# Mutations in a minibinder against TmoD

The target was toluene-4-monooxygenase system protein D (TmoD) from Thermoprotei.

Target sequence: MSLELTLETILDKYQIMDLSKLPQNMVGPVLMKDEFSYAVVEALARDNPNTFKGVLDRGSYIRVVGERELILNKTTLEEVIGMDVRFPGEVEVRMSAFAGKIIVRGDYIKWHLDL

Starting binder sequence: QRIKIQSLEGGRFQVAPHPNEKVVELVFDLALKAVQKLLRALAKKLNISFDEALRKLIKEIDFGKSTPEVEYPVEEVKEVIEKANQKLLEELLQ

Predicted structure:
């Protein structure tokens, strides 16, 4: 019944195939490869239809690529997973690095450019 | 080449915008490998699972603390990351 989120399904939907089209001002998290992180990718895709550009598989990690900004809403992540989430902690420990600046709140995380 | 990074609590690193994506990806790879190594070492030393080590990191780190952003030569970044994570490991084992 739960949405099956695997590396294969996330890459089928969101993998960036043409690296020459990557934006200059990329923002977004580097995430561990696990089921929770794949839910984060799905939530980001849903809430950022214009700025979410996709993901890159770098072997040991996945990188989420956004242009200018990405927002991860707690409520969207919980909808994807189908259960309550210890937010933002469960995301933060899986995010070993990120591009851009970050805002962390109890109900969202935002990666953005410095103005 | 040089790159600006900021060390954050929990073994995380912020990378400032940089025009050379290969440099950015190197830093990301180093940061991920370092935190995974930290978690495996923590799990081994405490005789707990990797998932339990991950949750211990969540509970014991003040995610609001950071160091200043610093620009490093790219060849120095590995040592910077590894030293920060070794210090964190020692703190978690106290």
């Amino acid at each position: 019944m739960s949405l099956e989120l695997t590396l294969e399904t996330i890459l089928d939907k969101y993998q960036i195939m043409d690296l020459s089209k990557l934006p200059q001002n990329m923002v977004g998290p580097v995430l561990m490869k696990d089921e929770f992180s794949y839910a984060v990718v799905e939530a980001l895709a849903r809430d950022n239809p214009n700025t979410f550009k996709g993901v890159l598989d770098r072997g040991s990690y996945i990188r989420v690529v956004g242009e200018r900004e990405l927002i991860l809403n707690k409520t969207t992540l919980e909808e994807v997973i189908g259960m309550d989430v210890r937010f933002p902690g469960e995301v933060e420990v899986r995010m070993s690095a990120f591009a851009g600046k970050i805002i962390v709140r109890g109900d969202y995380i935002k990666w953005h450019l410095d103005l | 080449q040089r790159i600006k990074i900021q060390s954050l609590e929990g073994g995380r690193f912020q990378v400032a915008p940089h025009p050379n994506e290969k440099v950015v990806e190197l830093v990301f790879d180093l940061a991920l490998k370092a935190v995974q190594k930290l978690l495996r070492a923590l799990a081994k030393k405490l005789n707990i699972s990797f998932d339990e080590a991950l949750r211990k990191l969540i509970k014991e780190i003040d995610f609001g603390k950071s160091t200043p952003e610093v620009e490093y030569p790219v060849e120095e970044v590995k040592e910077v990351i590894e030293k920060a994570n070794q210090k964190l490991l020692e703190e978690l084992l106290q």

All structures and binding effects described here were computed, not measured.

## F28W

Changing F28 in the binder's first helix to tryptophan gave a predicted loss of affinity. The phenylalanine had nestled among target residues V30, Y61, R63, A97, F98 and A99, whereas the variant could not be placed reliably on TmoD. A site so well surrounded may have had too little room for the larger indole ring. The starting design remained the parent sequence.

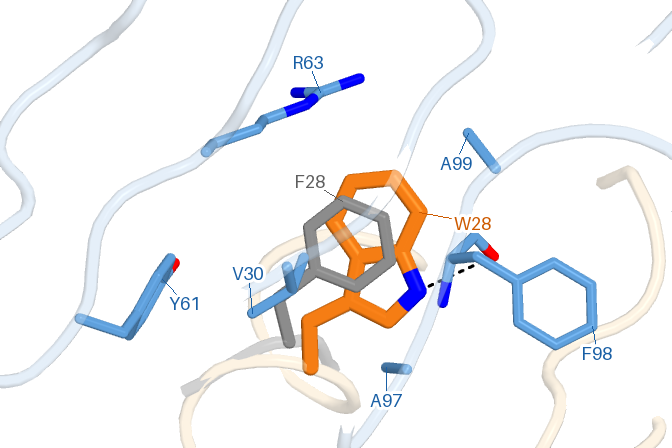
F28W beside target V30, Y61, R63, A97, F98 and A99, with the old side chain in gray, the new one in orange and target residues in blue. The close-ups each come from a single predicted structure, whose polar contacts are dashed; a bond that most other predictions lack is treated as absent in the text.

## I58E

The mutation I58E, in the binder's second helix, was expected to enhance affinity greatly. Isoleucine had touched only target V93. Glutamate kept that contact, packed against target G89 and E90, and formed a salt bridge with target R86. Elsewhere, binder L32 and L54 both settled against target M32.

Glutamate probably suited this position because its methylene groups could lie along the target helix while its carboxylate reached the arginine. I58E became part of the parent sequence.

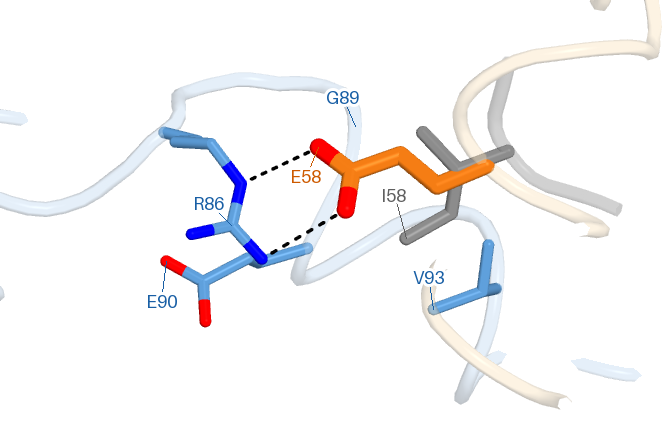
I58E with target R86, G89, E90 and V93.

## G11S

On the binder's second strand, G11S was predicted to be tolerated, with essentially no change in affinity. Both glycine and serine only grazed target S96, so the added hydroxyl had little to engage. The neighbouring binder residue R12 stopped packing against that serine, at no evident cost. The mutation was not carried forward.

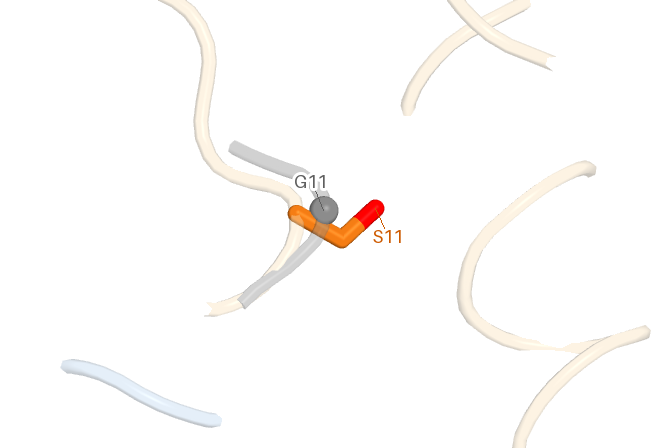
G11S, with no target residue near enough to be drawn.

## E58Y

Putting tyrosine at binder position 58 produced a large predicted loss. The parent's glutamate had paired with target R86 and lain against G89, E90 and V93, but the variant had no dependable binding mode. Tyrosine removed the negative charge and added a bulky ring, and this variant alone could not separate the two effects. E58 stayed.

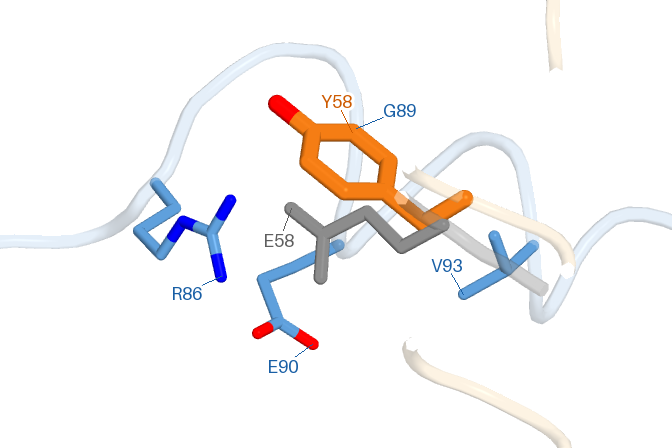
E58Y with target R86, G89, E90 and V93.

## E25D

Shortening E25 to aspartate, in the binder's first helix, was predicted to be damaging. In the parent sequence, E25 packed against target R58 and formed a salt bridge with it. Aspartate preserved both interactions and added a salt bridge to target R63 and hydrogen bonds to target Y61, while binder D29 also came to rest on Y61.

These contacts did not explain the loss, a reminder that a richer-looking network need not mean a better design. Glutamate was retained.

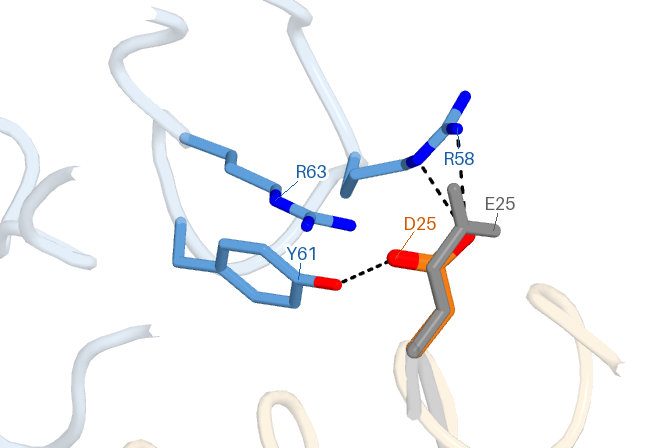
E25D with target R58, Y61 and R63.

## L8M

L8M, on the binder's first strand, left predicted affinity about where it was. Leucine and methionine each rested against target F98. They are hydrophobic and similar in size, and this contact apparently accepted either a branched or an unbranched chain. The parent sequence kept L8.

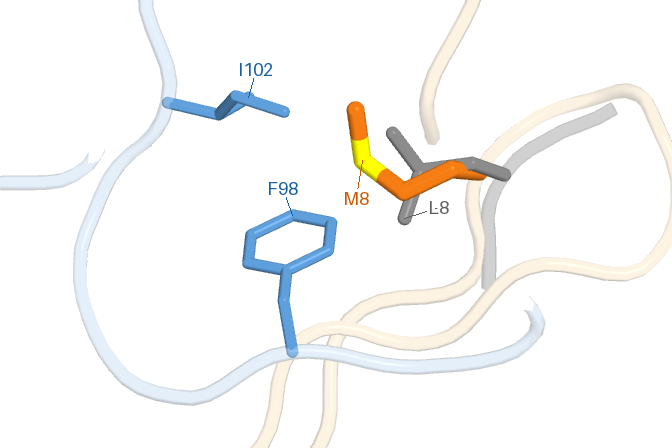
L8M with target F98 and I102.

## E21Y

Replacing E21 in the binder's first helix with tyrosine was expected to reduce affinity sharply. Glutamate had packed against target M26 and formed a salt bridge with target R63, while tyrosine made no lasting contact with TmoD. Binder E25 picked up a salt bridge to R63, but this evidently did not make up for what E21 had supplied. The variant was set aside.

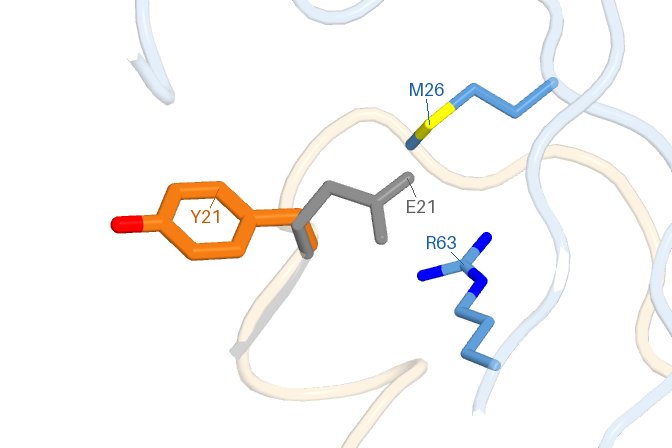
E21Y with target M26 and R63.

## F13A

Trimming F13 to alanine on the binder's second strand brought a large predicted loss. F13 had made backbone hydrogen bonds with target S96 and F98, pairing a binder strand with a target strand. The variant yielded no trustworthy complex.

Alanine can make the same backbone bonds, so those contacts alone did not account for the result. The ring may have helped hold the binder's strand in a shape fit for pairing. F13 was kept.

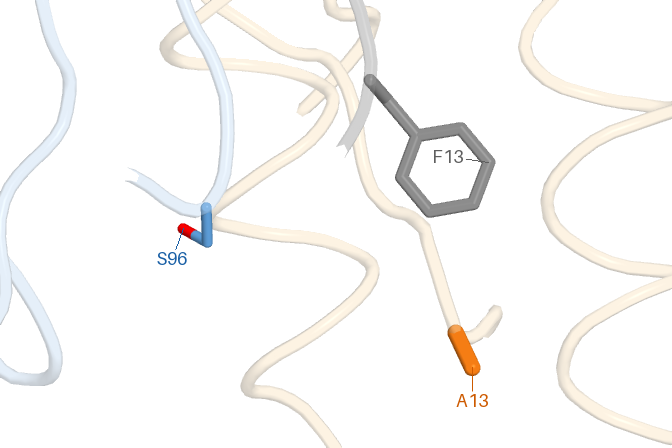
F13A, overlaid on the parent's pose, with target S96.

## F63L

The binder loop mutation F63L was predicted to be severely damaging. Phenylalanine had leaned on target E92, and with leucine the binder's placement became uncertain. That modest contact hardly explained so large an effect, although the broad, flat ring might also have supported the loop. The parent sequence was unchanged.

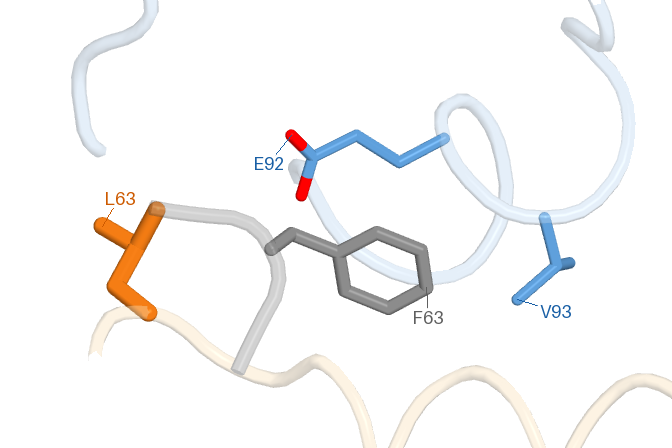
F63L, overlaid on the parent's pose, with target E92 and V93.

## E25H

Histidine in place of binder E25 led to a large predicted loss. The parent's glutamate had both packed and paired with target R58, and no reliable bound structure emerged without it. A mostly neutral imidazole would be a poor substitute for a carboxylate beside arginine. Together with the milder loss for aspartate, this suggested that both charge and side-chain length mattered here. E25 again stayed.

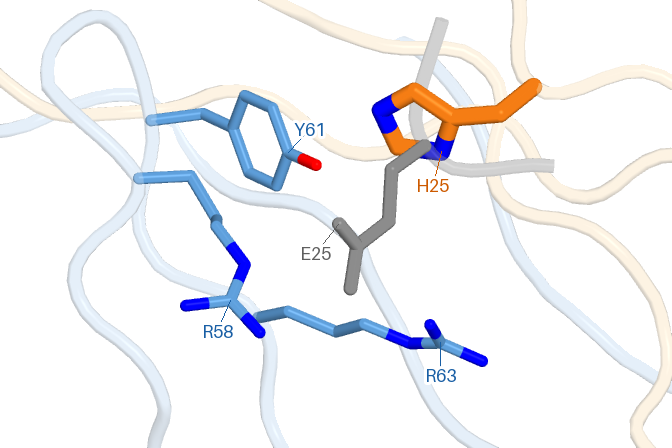
E25H, overlaid on the parent's pose, with target R58, Y61 and R63.

## E58A

Cutting binder E58 back to alanine was expected to reduce affinity. Alanine still touched target G89, E90 and V93, but the salt bridge to target R86 was gone. A close approach between the positive charges of binder R55 and target R86 also disappeared, without rescuing the variant. Because the packing partners were unchanged, the comparison pointed to the salt bridge as a real part of glutamate's advantage. The mutation was dropped.

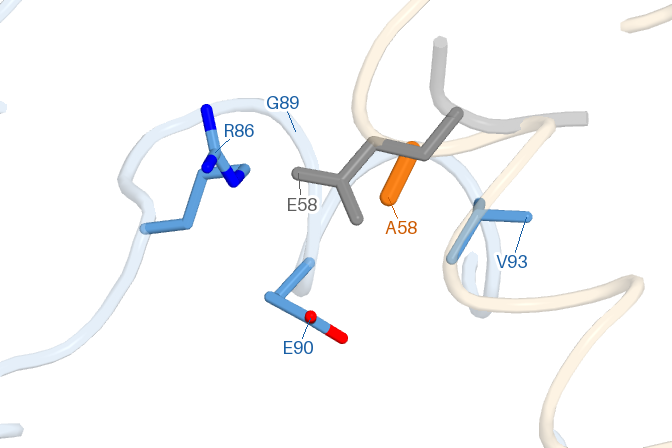
E58A with target R86, G89, E90 and V93.

## L32F

In the binder's first helix, L32F was predicted to be advantageous. Phenylalanine met the same target residues as leucine, namely M32, S60, Y61 and S96, and plausibly filled the space among them more completely.

Nearby, binder D29 exchanged its hydrogen bond to target S60 for one to Y61 and a salt bridge with target R58. Binder V15 also gained a backbone hydrogen bond with target G100, so some of the benefit may have been indirect. L32F joined I58E in the parent sequence.

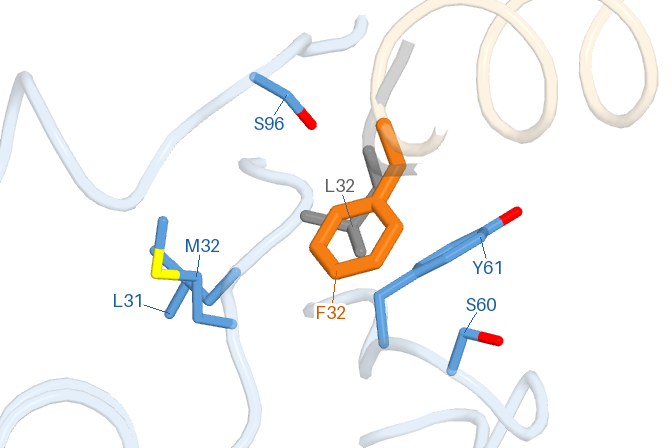
L32F with target L31, M32, S60, Y61 and S96.

## V15N

V15N, on the binder's second strand, was expected to reduce affinity greatly. The valine's backbone had hydrogen-bonded to the backbone of target F98 and G100, but the variant found no convincing position on the target. Beta-branched valine favors an extended strand, whereas polar asparagine does so much less. As with F13A, the side chain may have mattered by supporting the backbone that did the pairing. V15 remained.

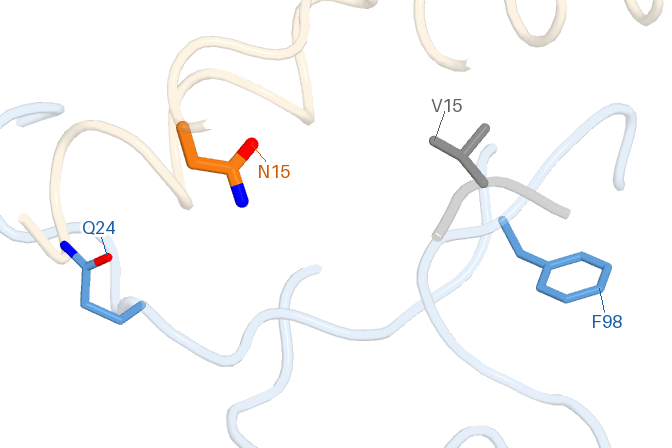
V15N, overlaid on the parent's pose, with target Q24 and F98.

## L54M

Exchanging L54 for methionine in the binder's second helix gave a predicted gain. Leucine had packed against target M32 and V93, and methionine kept both while extending to target R94. Its longer, more flexible chain probably followed this surface better.

Other contacts shifted too. Binder R12 gained a hydrogen bond to the backbone of target E92, and binder E69 formed a salt bridge with target K101. Meanwhile, binder F32 drew away from target S96, and binder E58 from target E90. L54M was added to the parent sequence.

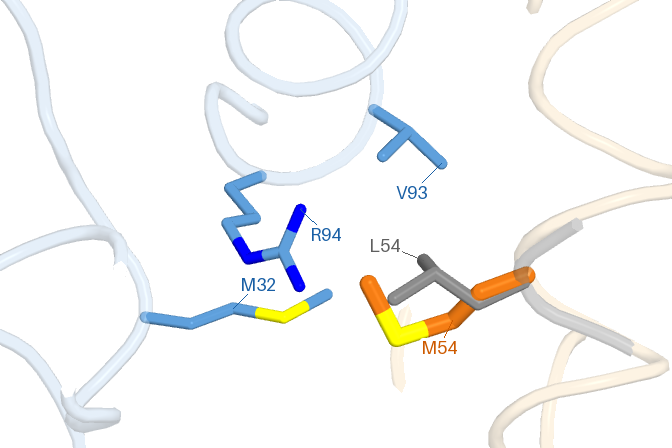
L54M with target M32, V93 and R94.

## F32Q

Glutamine at binder position 32 was predicted to be damaging. It kept the contact with target Y61 and made a hydrogen bond to target S96, but gave up phenylalanine's packing against target M32 and S60. Binder R12 also lost its hydrogen bonds to the backbone of target E92, V93 and M95, instead packing against E92 and M95 and forming a salt bridge with E92.

Phenylalanine had now outranked both leucine and glutamine, which suggested that broad hydrophobic coverage was worth more here than a hydrogen bond. F32 was retained.

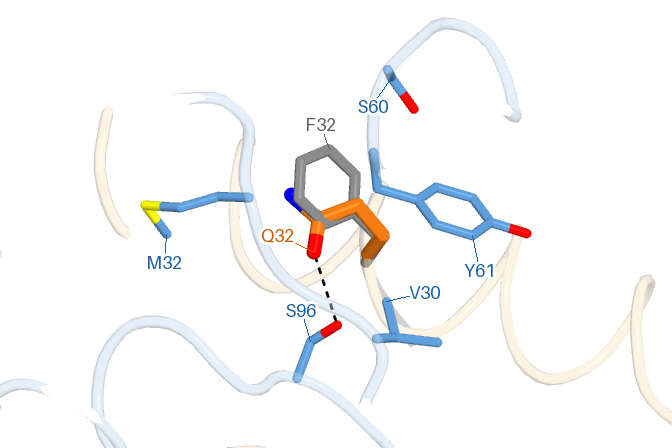
F32Q with target V30, M32, S60, Y61 and S96.

## E58F

Substituting phenylalanine for binder E58 resulted in a predicted loss. The ring kept the contacts with target G89 and V93 and also lay against R86 and E90, but could not form glutamate's salt bridge. Binder R55 left target R86 to pair with E90, binder F32 regained target S96, and binder L57 lost target V93.

Isoleucine, tyrosine, alanine and phenylalanine all ranked below glutamate, and their shared lack of negative charge was the simplest explanation. E58 was kept.

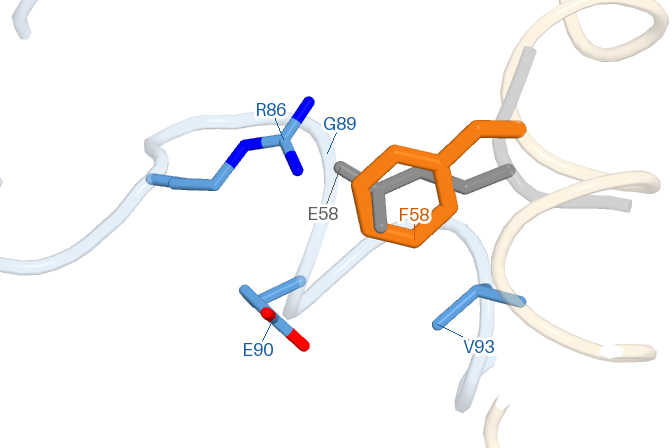
E58F with target R86, G89, E90 and V93.

## The design with L32F, L54M and I58E

The best design overall carried L32F, L54M and I58E, which together gave a large predicted gain over the start and a confidently modelled interface.

Final binder sequence: QRIKIQSLEGGRFQVAPHPNEKVVELVFDLAFKAVQKLLRALAKKLNISFDEAMRKLEKEIDFGKSTPEVEYPVEEVKEVIEKANQKLLEELLQ

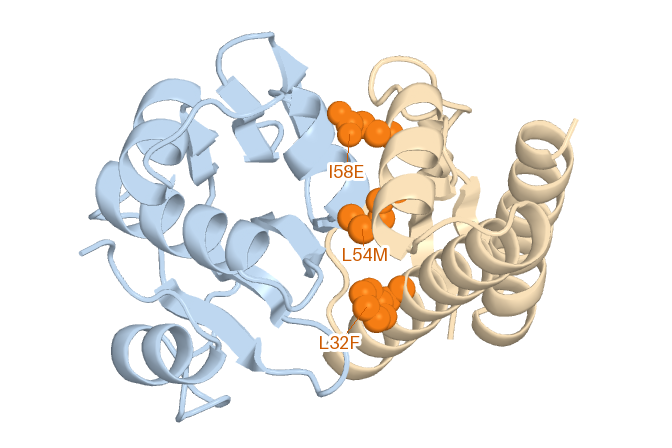
The whole final complex, with the target in pale blue, the binder in pale orange and side chains that differ from the start as orange spheres.

## What TmoD wants from a binder

The predictions favored a binder strand paired, backbone to backbone, with target S96, F98 and G100. Binder F13 and V15 provided that pairing, and replacing them with alanine and asparagine, respectively, caused large predicted losses.

They also favored glutamates facing the target's arginines: binder E21 with target R63, binder E25 with target R58, and binder E58 with target R86. Every uncharged replacement tried at these positions fared worse, as did the shorter aspartate at position 25.

For hydrophobic packing, the preferred binder residues were phenylalanine at 28 and 32, around target Y61, and methionine at 54, against target M32, V93 and R94. Phenylalanine was also preferred at binder position 63, which in the final model touched target E92, M95, F98, I102 and V104. Binder positions 8 and 11 tolerated the conservative mutations tried.

The predictions argued against removing those negative charges, enlarging F28 to tryptophan, shrinking F63 to leucine or putting polar glutamine at position 32.